User: Here are the target, Protein YffB from Gammaproteobacteria, and a nanobody designed against it.

Target: MTTTLYGIKNCDTVKKARKWLEENTIDYTFHDFRVDGINADMITGWLQQQPVEKLVNKRSTTWKQLSDDDKNNLSDTSAISLCVAHETLVKRPVLDHNGDIHLGFKAADYTAIFGK

Starting design: EVQLVESGGGLVKPGGSLRLSCAASGFSVGTTFMAWFRQAPGKEREFVSAIFLYYPLFYVDSVKGRFTISRDNAKNSLYLQMNSLRAEDTAVYYCAALQDGSGGGRLKVYWGQGTLVTVSS

Computed backbone of the complex, before any changes:
Amino acid sequence: MTTTLYGIKNCDTVKKARKWLEENTIDYTFHDFRVDGINADMITGWLQQQPVEKLVNKRSTTWKQLSDDDKNNLSDTSAISLCVAHETLVKRPVLDHNGDIHLGFKAADYTAIFGK
Amino acid sequence: EVQLVESGGGLVKPGGSLRLSCAASGFSVGTTFMAWFRQAPGKEREFVSAIFLYYPLFYVDSVKGRFTISRDNAKNSLYLQMNSLRAEDTAVYYCAALQDGSGGGRLKVYWGQGTLVTVSS
């Protein structure tokens, strides 16, 4: 049984998710994209479970600054390239709980996932 | 029908070189996200390198500076030049084509049969 939380340390939703996990005594590993890296195999694996429109955060400043070509041609495979180049495009946090991928943080969702 | 056939694996001494080839059919390598993965004995399959259109080439950190991915669109083929090989590079190497999901589907990965690379003295 493994639990890994991926994100960027200073992101508000990531901080909330970490606080929830710690308050509920969940053992987990934190993977910080900016310290531990982001690579194509992570994004590839997540896209086999989650649709690209959920994984790519189109509300981010990073998304809004992409070229029109990148925005208009977004696909699963182009998202791999874009997210590796721009980690802030990834919807955060990403929770890997026993191989199941969950995107974003809501306390109710985590309560259901961990049986709390 | 999508087919991927790897070749070029073999036994090589540490510090040596190999060039892997992947012949593709049923689609164009030049417009497809192409990747190399590897699986060492007793380990999960791991990403090695990828190439796609106008985006930067991708390499796992352990192979940066030693491995080079390339393609030949005229031959519809993908290559992996492996230099300065180490014992930890021993694995079955797989060519992969990543296809966008359609109709609400998820990313699909097509795999070749694999080619064995053994790095041993």

How does the nanobody sit?

Model: Its CDR3 loop lies against the target around Thr44 to Pro51 and Ser75 to Thr77. CDR1 and CDR2 meet the target helix carrying Thr77, Ile80 and Ser81, while framework Phe47 rests on target Ala40 and Asp41. Numbering is sequential along each chain, not by an antibody scheme. All structures and effects here are computed, not measured.

User: Is binding preserved in the binder's Y55S, R106Q variant?

Model: In CDR2, Tyr55 hydrogen-bonds to target Asp70 and touches Ser81. In CDR3, Arg106 lies along target Gln48 to Pro51, bonding to the Gln49 backbone. Predicted binding is greatly reduced, with no reliable pose. Both replacements may be too short for those contacts, but their effects can't be separated.

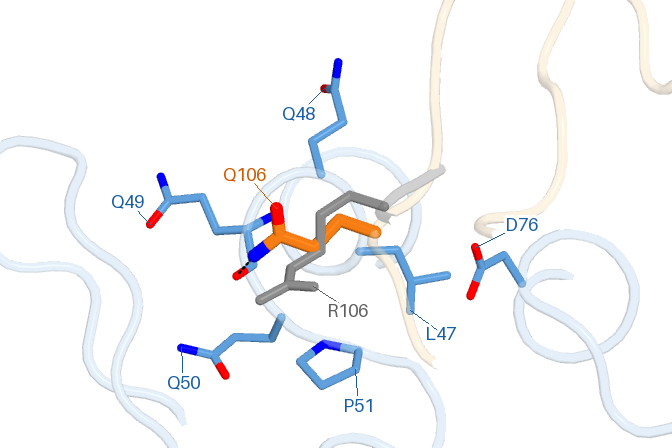
R106Q with target Leu47 to Pro51 and Asp76, the old side chain in gray, the new in orange and target residues in blue. Here and below, any dashes link polar atoms that lie close in one sampled model; a bond that most other predictions lack is treated as absent in the text.

User: Does the L98V, S102P variant bind more tightly than the parent sequence?

Model: In CDR3, Leu98 grazes target Thr44, Thr77 and Ile80, while Ser102 has no steady partner. Modelled binding is far weaker, and the nanobody has no clear placement. Either mutation might distort the loop.

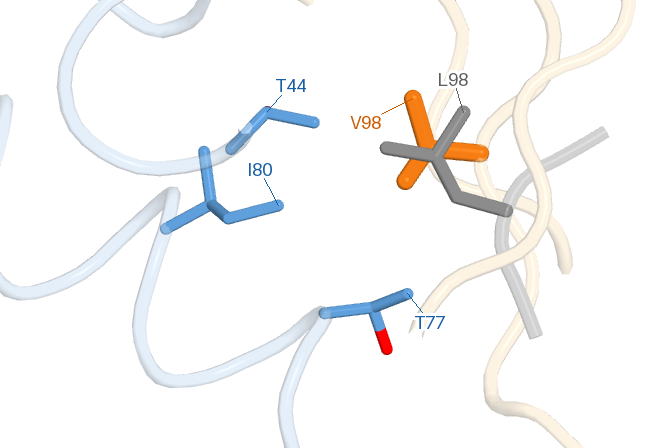
L98V with target Thr44, Thr77 and Ile80.

User: Is L107K likely to gain or lose affinity?

Model: CDR3's Leu107 nestles among target Thr44, Leu47, Gln48 and Asp76, its backbone bonded to that of Leu47. The variant is likely to lose much affinity, and no dependable pose emerges. Lysine probably pays a penalty for partly burying its charge.

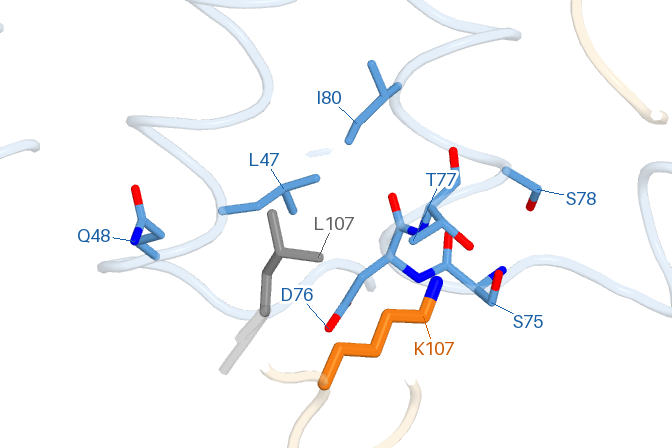
L107K overlaid on the parent pose, near target Leu47, Gln48 and Asp76.

User: Does L53G with Y54K make the binder less effective?

Model: Neither Leu53 nor Tyr54, both in CDR2, steadily touches the target. The variant is predicted to be more effective and becomes the parent sequence. The new residues also lack steady contacts. Elsewhere, binder Phe47 gains a backbone hydrogen bond to target Asp41, while binder Phe52 and Tyr55 lose their packing against target Thr77 and Ser81, respectively. The loop may settle differently, but the contacts don't clearly explain the gain, and neither mutation can take sole credit.

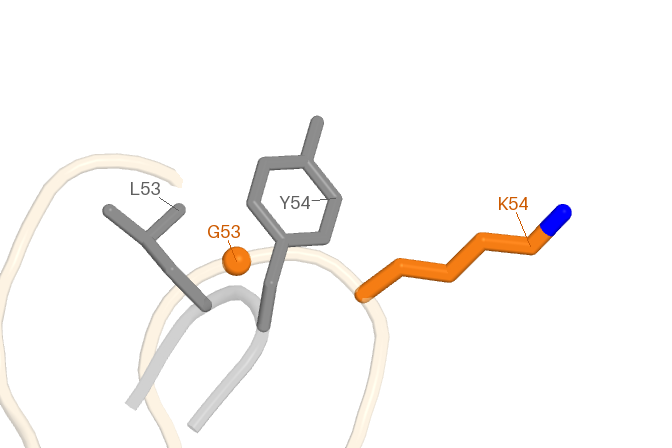
L53G and Y54K, with no target residue close enough to draw.

User: Would I regret ordering D100Q?

Model: CDR3's Asp100 sits against target Asp76 and Thr77, hydrogen-bonding to their backbones and to Ser75 and Thr77. You probably would: predicted binding gets much worse, with no trustworthy pose. Glutamine removes a like charge beside target Asp76, but probably fits these bonds poorly.

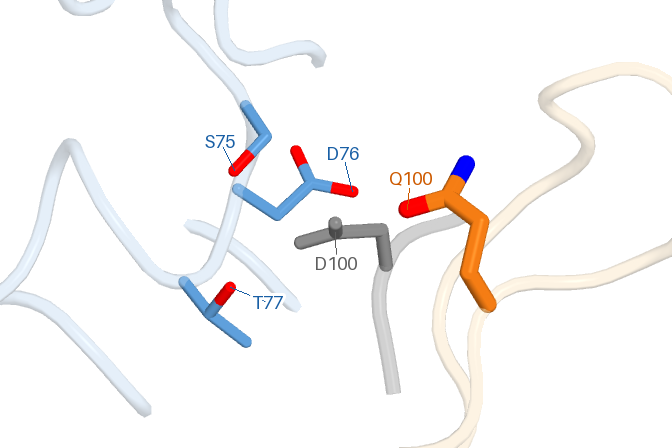
D100Q overlaid on the parent pose, with target Ser75, Asp76 and Thr77.

User: Rate L98Q as positive, negative or null for affinity.

Model: Leu98 only brushes target Thr44, Thr77 and Ile80. The prediction is strongly negative, and the pose is uncertain. Such light contacts hardly explain that, so leucine may help support CDR3's shape.

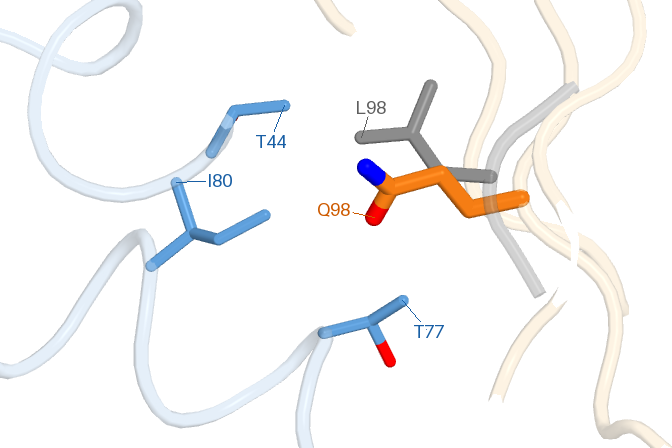
L98Q overlaid on the parent pose, with target Thr44, Thr77 and Ile80.

User: Is binding preserved with S102P alone?

Model: Ser102 makes no lasting target contact. Predicted binding is reduced. Proline makes none either, but binder Gly101 and Leu107 lose their backbone hydrogen bonds to target Asp76 and Leu47, respectively. Its rigid ring probably bends CDR3, outweighing new packing of binder Phe52 against target Thr77 and Ser78 and a salt bridge from binder Lys54 to target Asp69.

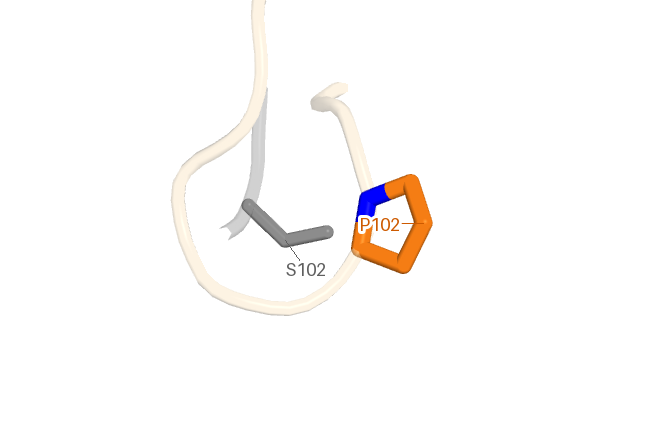
S102P, with no target residue close enough to draw.

User: Does L107E bind more tightly than the parent sequence?

Model: Leu107 rests against target Thr44, Leu47 and Asp76, with a backbone bond to Leu47. Computed binding is far weaker, without a settled pose. Since both charges fare badly here, the site probably prefers a nonpolar side chain.

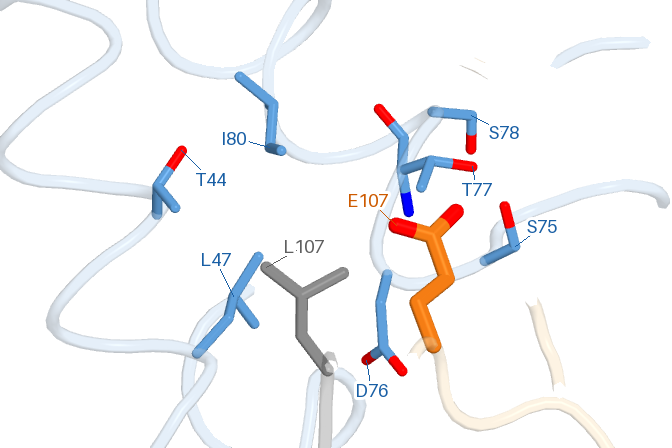
L107E overlaid on the parent pose, near target Thr44, Leu47 and Asp76.

User: Assess whether D100R gains or loses affinity.

Model: Asp100 bonds to target Ser75 to Thr77, despite the negative charge on Asp76. A large loss is likely, and no convincing complex forms. Arginine offers the opposite charge, but its side chain donates hydrogen bonds where the target backbone seems to need an acceptor.

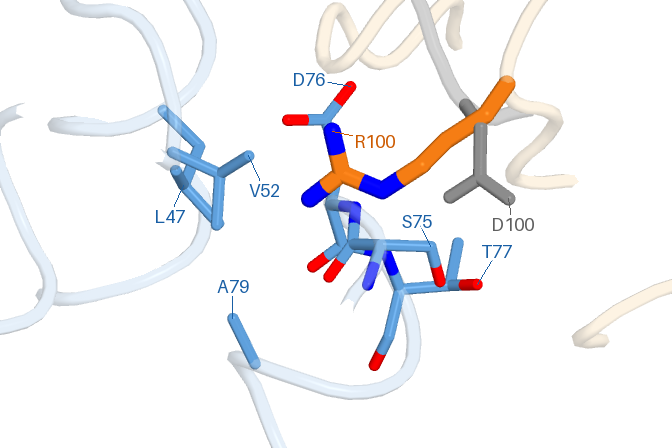
D100R overlaid on the parent pose, near target Ser75, Asp76 and Thr77.

User: Does D100H render the binder less effective?

Model: It replaces the same aspartate, bonded to target Ser75 to Thr77. Yes, the prediction is much less effective binding, with the placement unresolved. Histidine can accept a hydrogen bond, but its ring probably can't mimic a compact carboxylate.

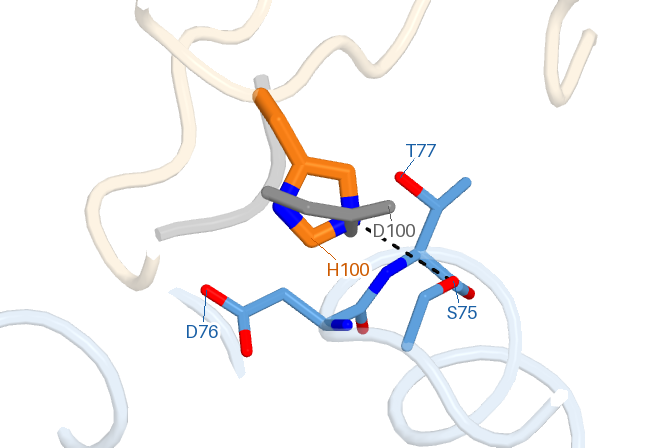
D100H with target Ser75, Asp76 and Thr77.

User: Is F33L something I'd regret ordering?

Model: CDR1's Phe33 leans on target Thr77 and Ile80. Probably so, as expected binding gets far worse and no pose stands out. Leucine keeps the hydrophobicity but may cover this helix less well than a flat ring.

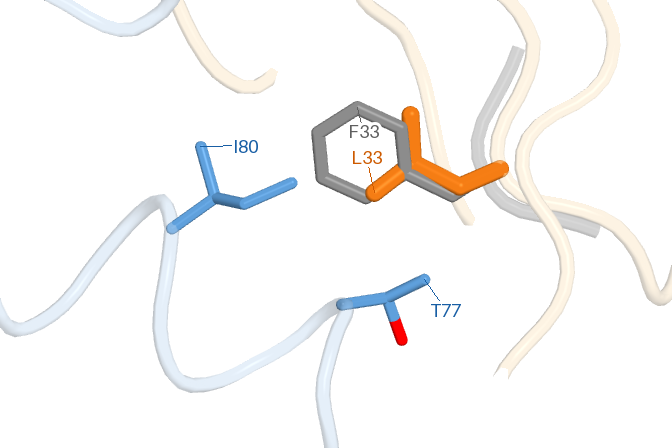
F33L with target Thr77 and Ile80.

User: Is R106V positive, negative or null for affinity?

Model: Arg106 runs along target Gln48 to Gln50 and bonds to the Gln49 backbone. Strongly negative, most likely, with no reliable placement. Valine lacks both arginine's reach and its hydrogen-bond donors, which may explain the loss.

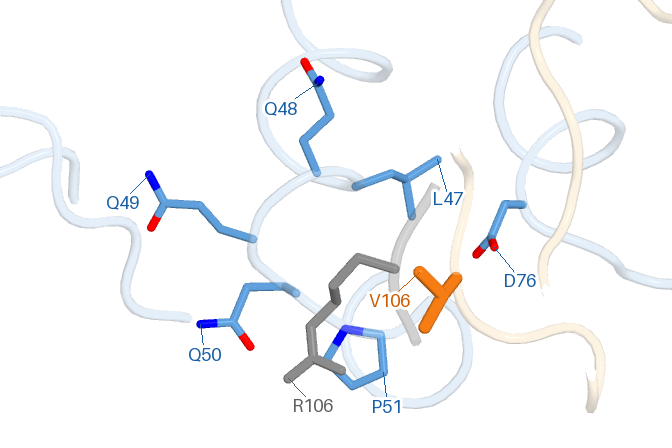
R106V overlaid on the parent pose, near target Leu47 to Pro51.

User: Is binding preserved in the L107Q, V109L variant?

Model: Leu107 contacts target Thr44, Leu47 and Asp76, and its CDR3 neighbour Val109 touches target Gln48. No, predicted binding drops sharply, leaving the pose uncertain. A polar residue at 107 is a plausible cause, though V109L may contribute.

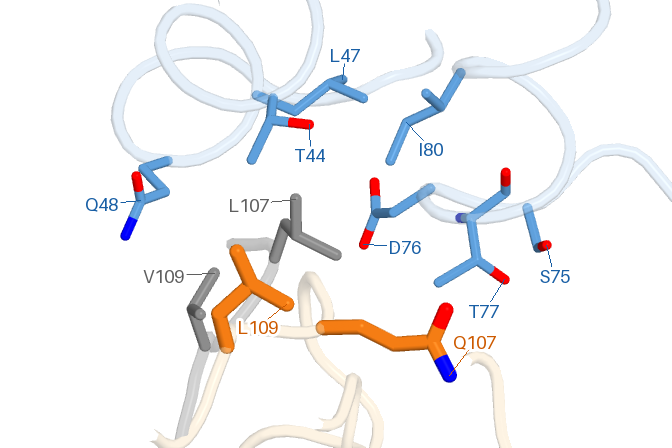
L107Q and V109L overlaid on the parent pose, near target Thr44, Leu47, Gln48 and Asp76.

User: Does F58Q bind more tightly than the parent sequence?

Model: In this parent, CDR2's Phe58 only skims target Ile80 and Ser81. Yes, it is predicted to bind more tightly, so F58Q joins L53G and Y54K in the parent sequence. Gln58 lightly touches target Ala40, Ser81 and Val84. Binder Phe52 gains packing against target Thr77 and Ser78, and binder Lys54 forms a salt bridge with target Asp69, while binder Phe47 loses its backbone bond to target Asp41. Removing an underused ring may let CDR2 seat better.

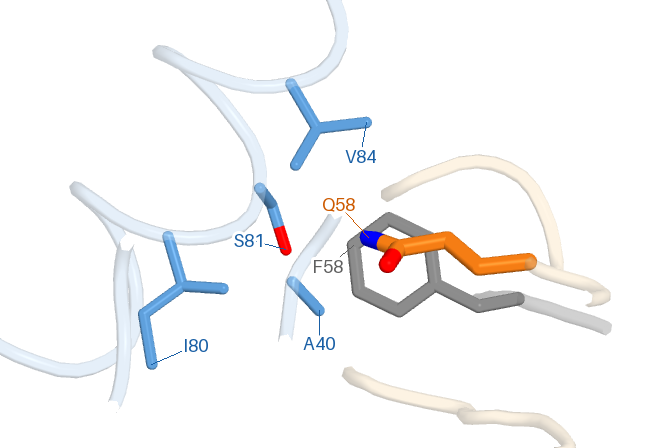
F58Q with target Ala40, Ile80, Ser81 and Val84.

User: Is R106S with L107Y likely to gain or lose affinity?

Model: Arg106 follows target Gln48 to Pro51. Leu107 meets target Thr44, Leu47 and Asp76, its backbone now bonded to Asp76. A large loss is expected, without a credible pose. Serine may be too short, tyrosine too bulky, or both.

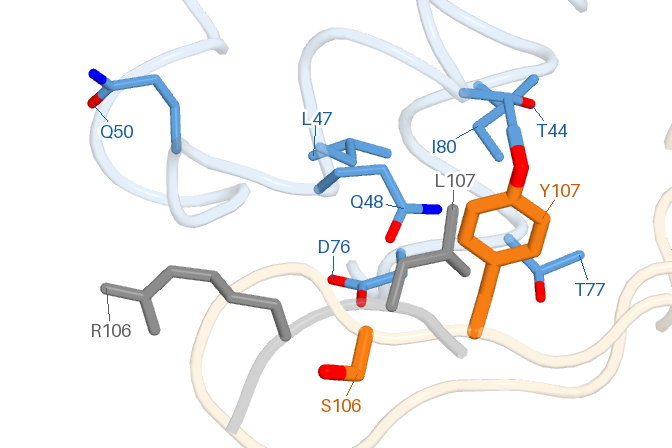
R106S and L107Y near target Thr44, Leu47, Gln48, Gln50 and Asp76.

User: Does L98Y with V109I make the binder less effective?

Model: Leu98 grazes target Thr44, Thr77 and Ile80, and Val109 grazes target Thr44 and Gln48. Yes, it is predicted to be far less effective. Both new residues press against target Thr44, and Tyr98 also against target Ile80, but the binder loses its Phe52 packing and the Lys54 bridge to target Asp69. Extra bulk may tilt CDR2 away.

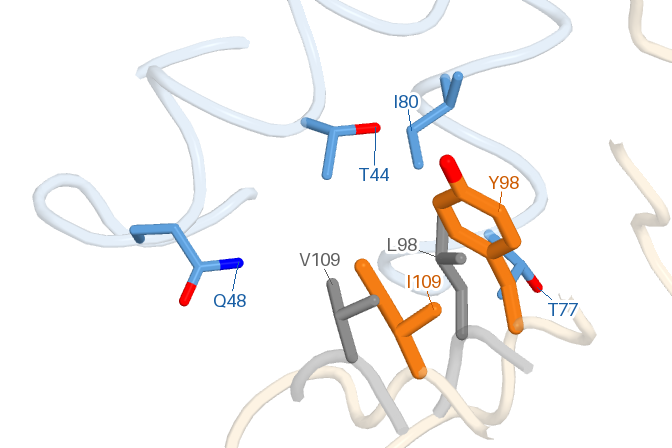
L98Y and V109I with target Thr44, Gln48, Thr77 and Ile80.

User: Would I regret ordering F33M with Q99N?

Model: Phe33 covers target Thr77 and Ile80, while CDR3's Gln99 just brushes target Thr77. Probably, since modelled binding gets much worse. Both replacements keep those partners, so the contacts don't explain it. Losing the ring could matter, as with F33L, but Q99N can't be excluded.

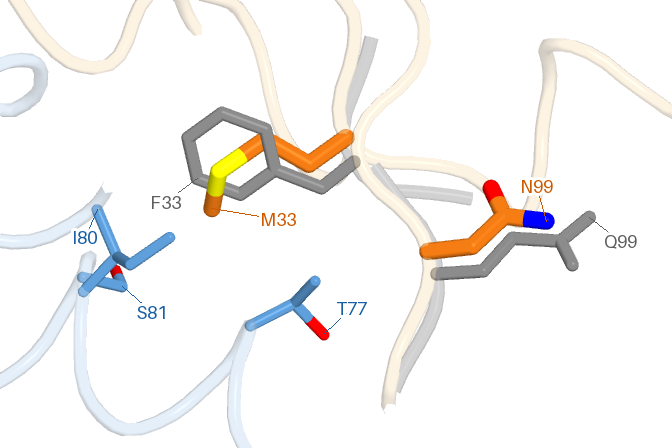
F33M and Q99N with target Thr77, Ile80 and Ser81.

User: Rate L98Q with R106K as positive, negative or null.

Model: Leu98 lightly meets target Thr44, Thr77 and Ile80, and Arg106 spans target Gln48 to Pro51, bonding to the Gln49 backbone. The prediction is strongly negative, with no dependable pose. L98Q alone is very damaging in an earlier parent, so this says little about lysine at 106.

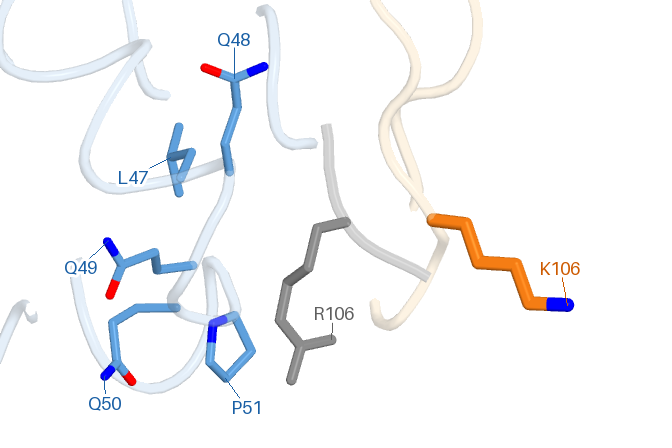
R106K overlaid on the parent pose, with target Leu47 to Pro51.

User: Which design comes out best, and what does this target want?

Model: The best carries L53G, Y54K and F58Q. It is predicted to bind far better than the start, with moderate confidence in its interface.

Final design: EVQLVESGGGLVKPGGSLRLSCAASGFSVGTTFMAWFRQAPGKEREFVSAIFGKYPLQYVDSVKGRFTISRDNAKNSLYLQMNSLRAEDTAVYYCAALQDGSGGGRLKVYWGQGTLVTVSS

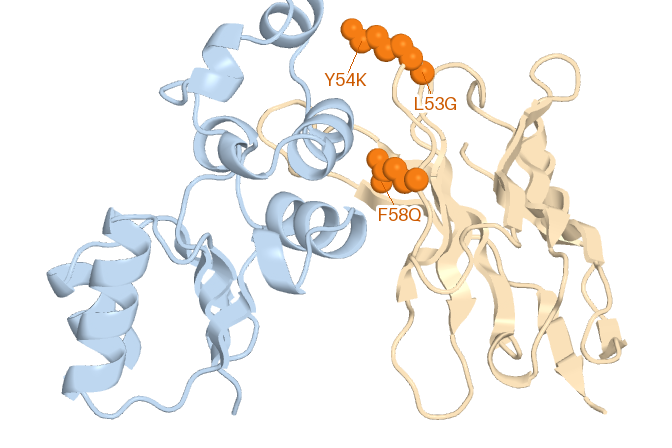
The final complex, with the target pale blue, the binder pale orange and the side chains changed by L53G, Y54K and F58Q as orange spheres.

The predictions favor keeping the binder's CDR3 anchors: a compact hydrogen-bond acceptor, Asp100, against target Ser75 to Thr77; a long donor, Arg106, along target Gln48 to Pro51; and a nonpolar Leu107 against target Thr44 and Leu47. They also favor the binder's aromatic Phe33 over target Thr77 and Ile80, and its Leu98 despite light contacts.

The predicted gains come from CDR2, with Gly53 and Lys54 as a pair and polar Gln58. In the final model, binder Lys54 bridges to target Asp69 and Asp70, while binder Phe52 and Tyr55 lie against the helix around target Ser78.

The predictions argue against charge at binder position 107, proline at 102, a short side chain at 106, and replacing Asp100 merely because a like charge sits nearby.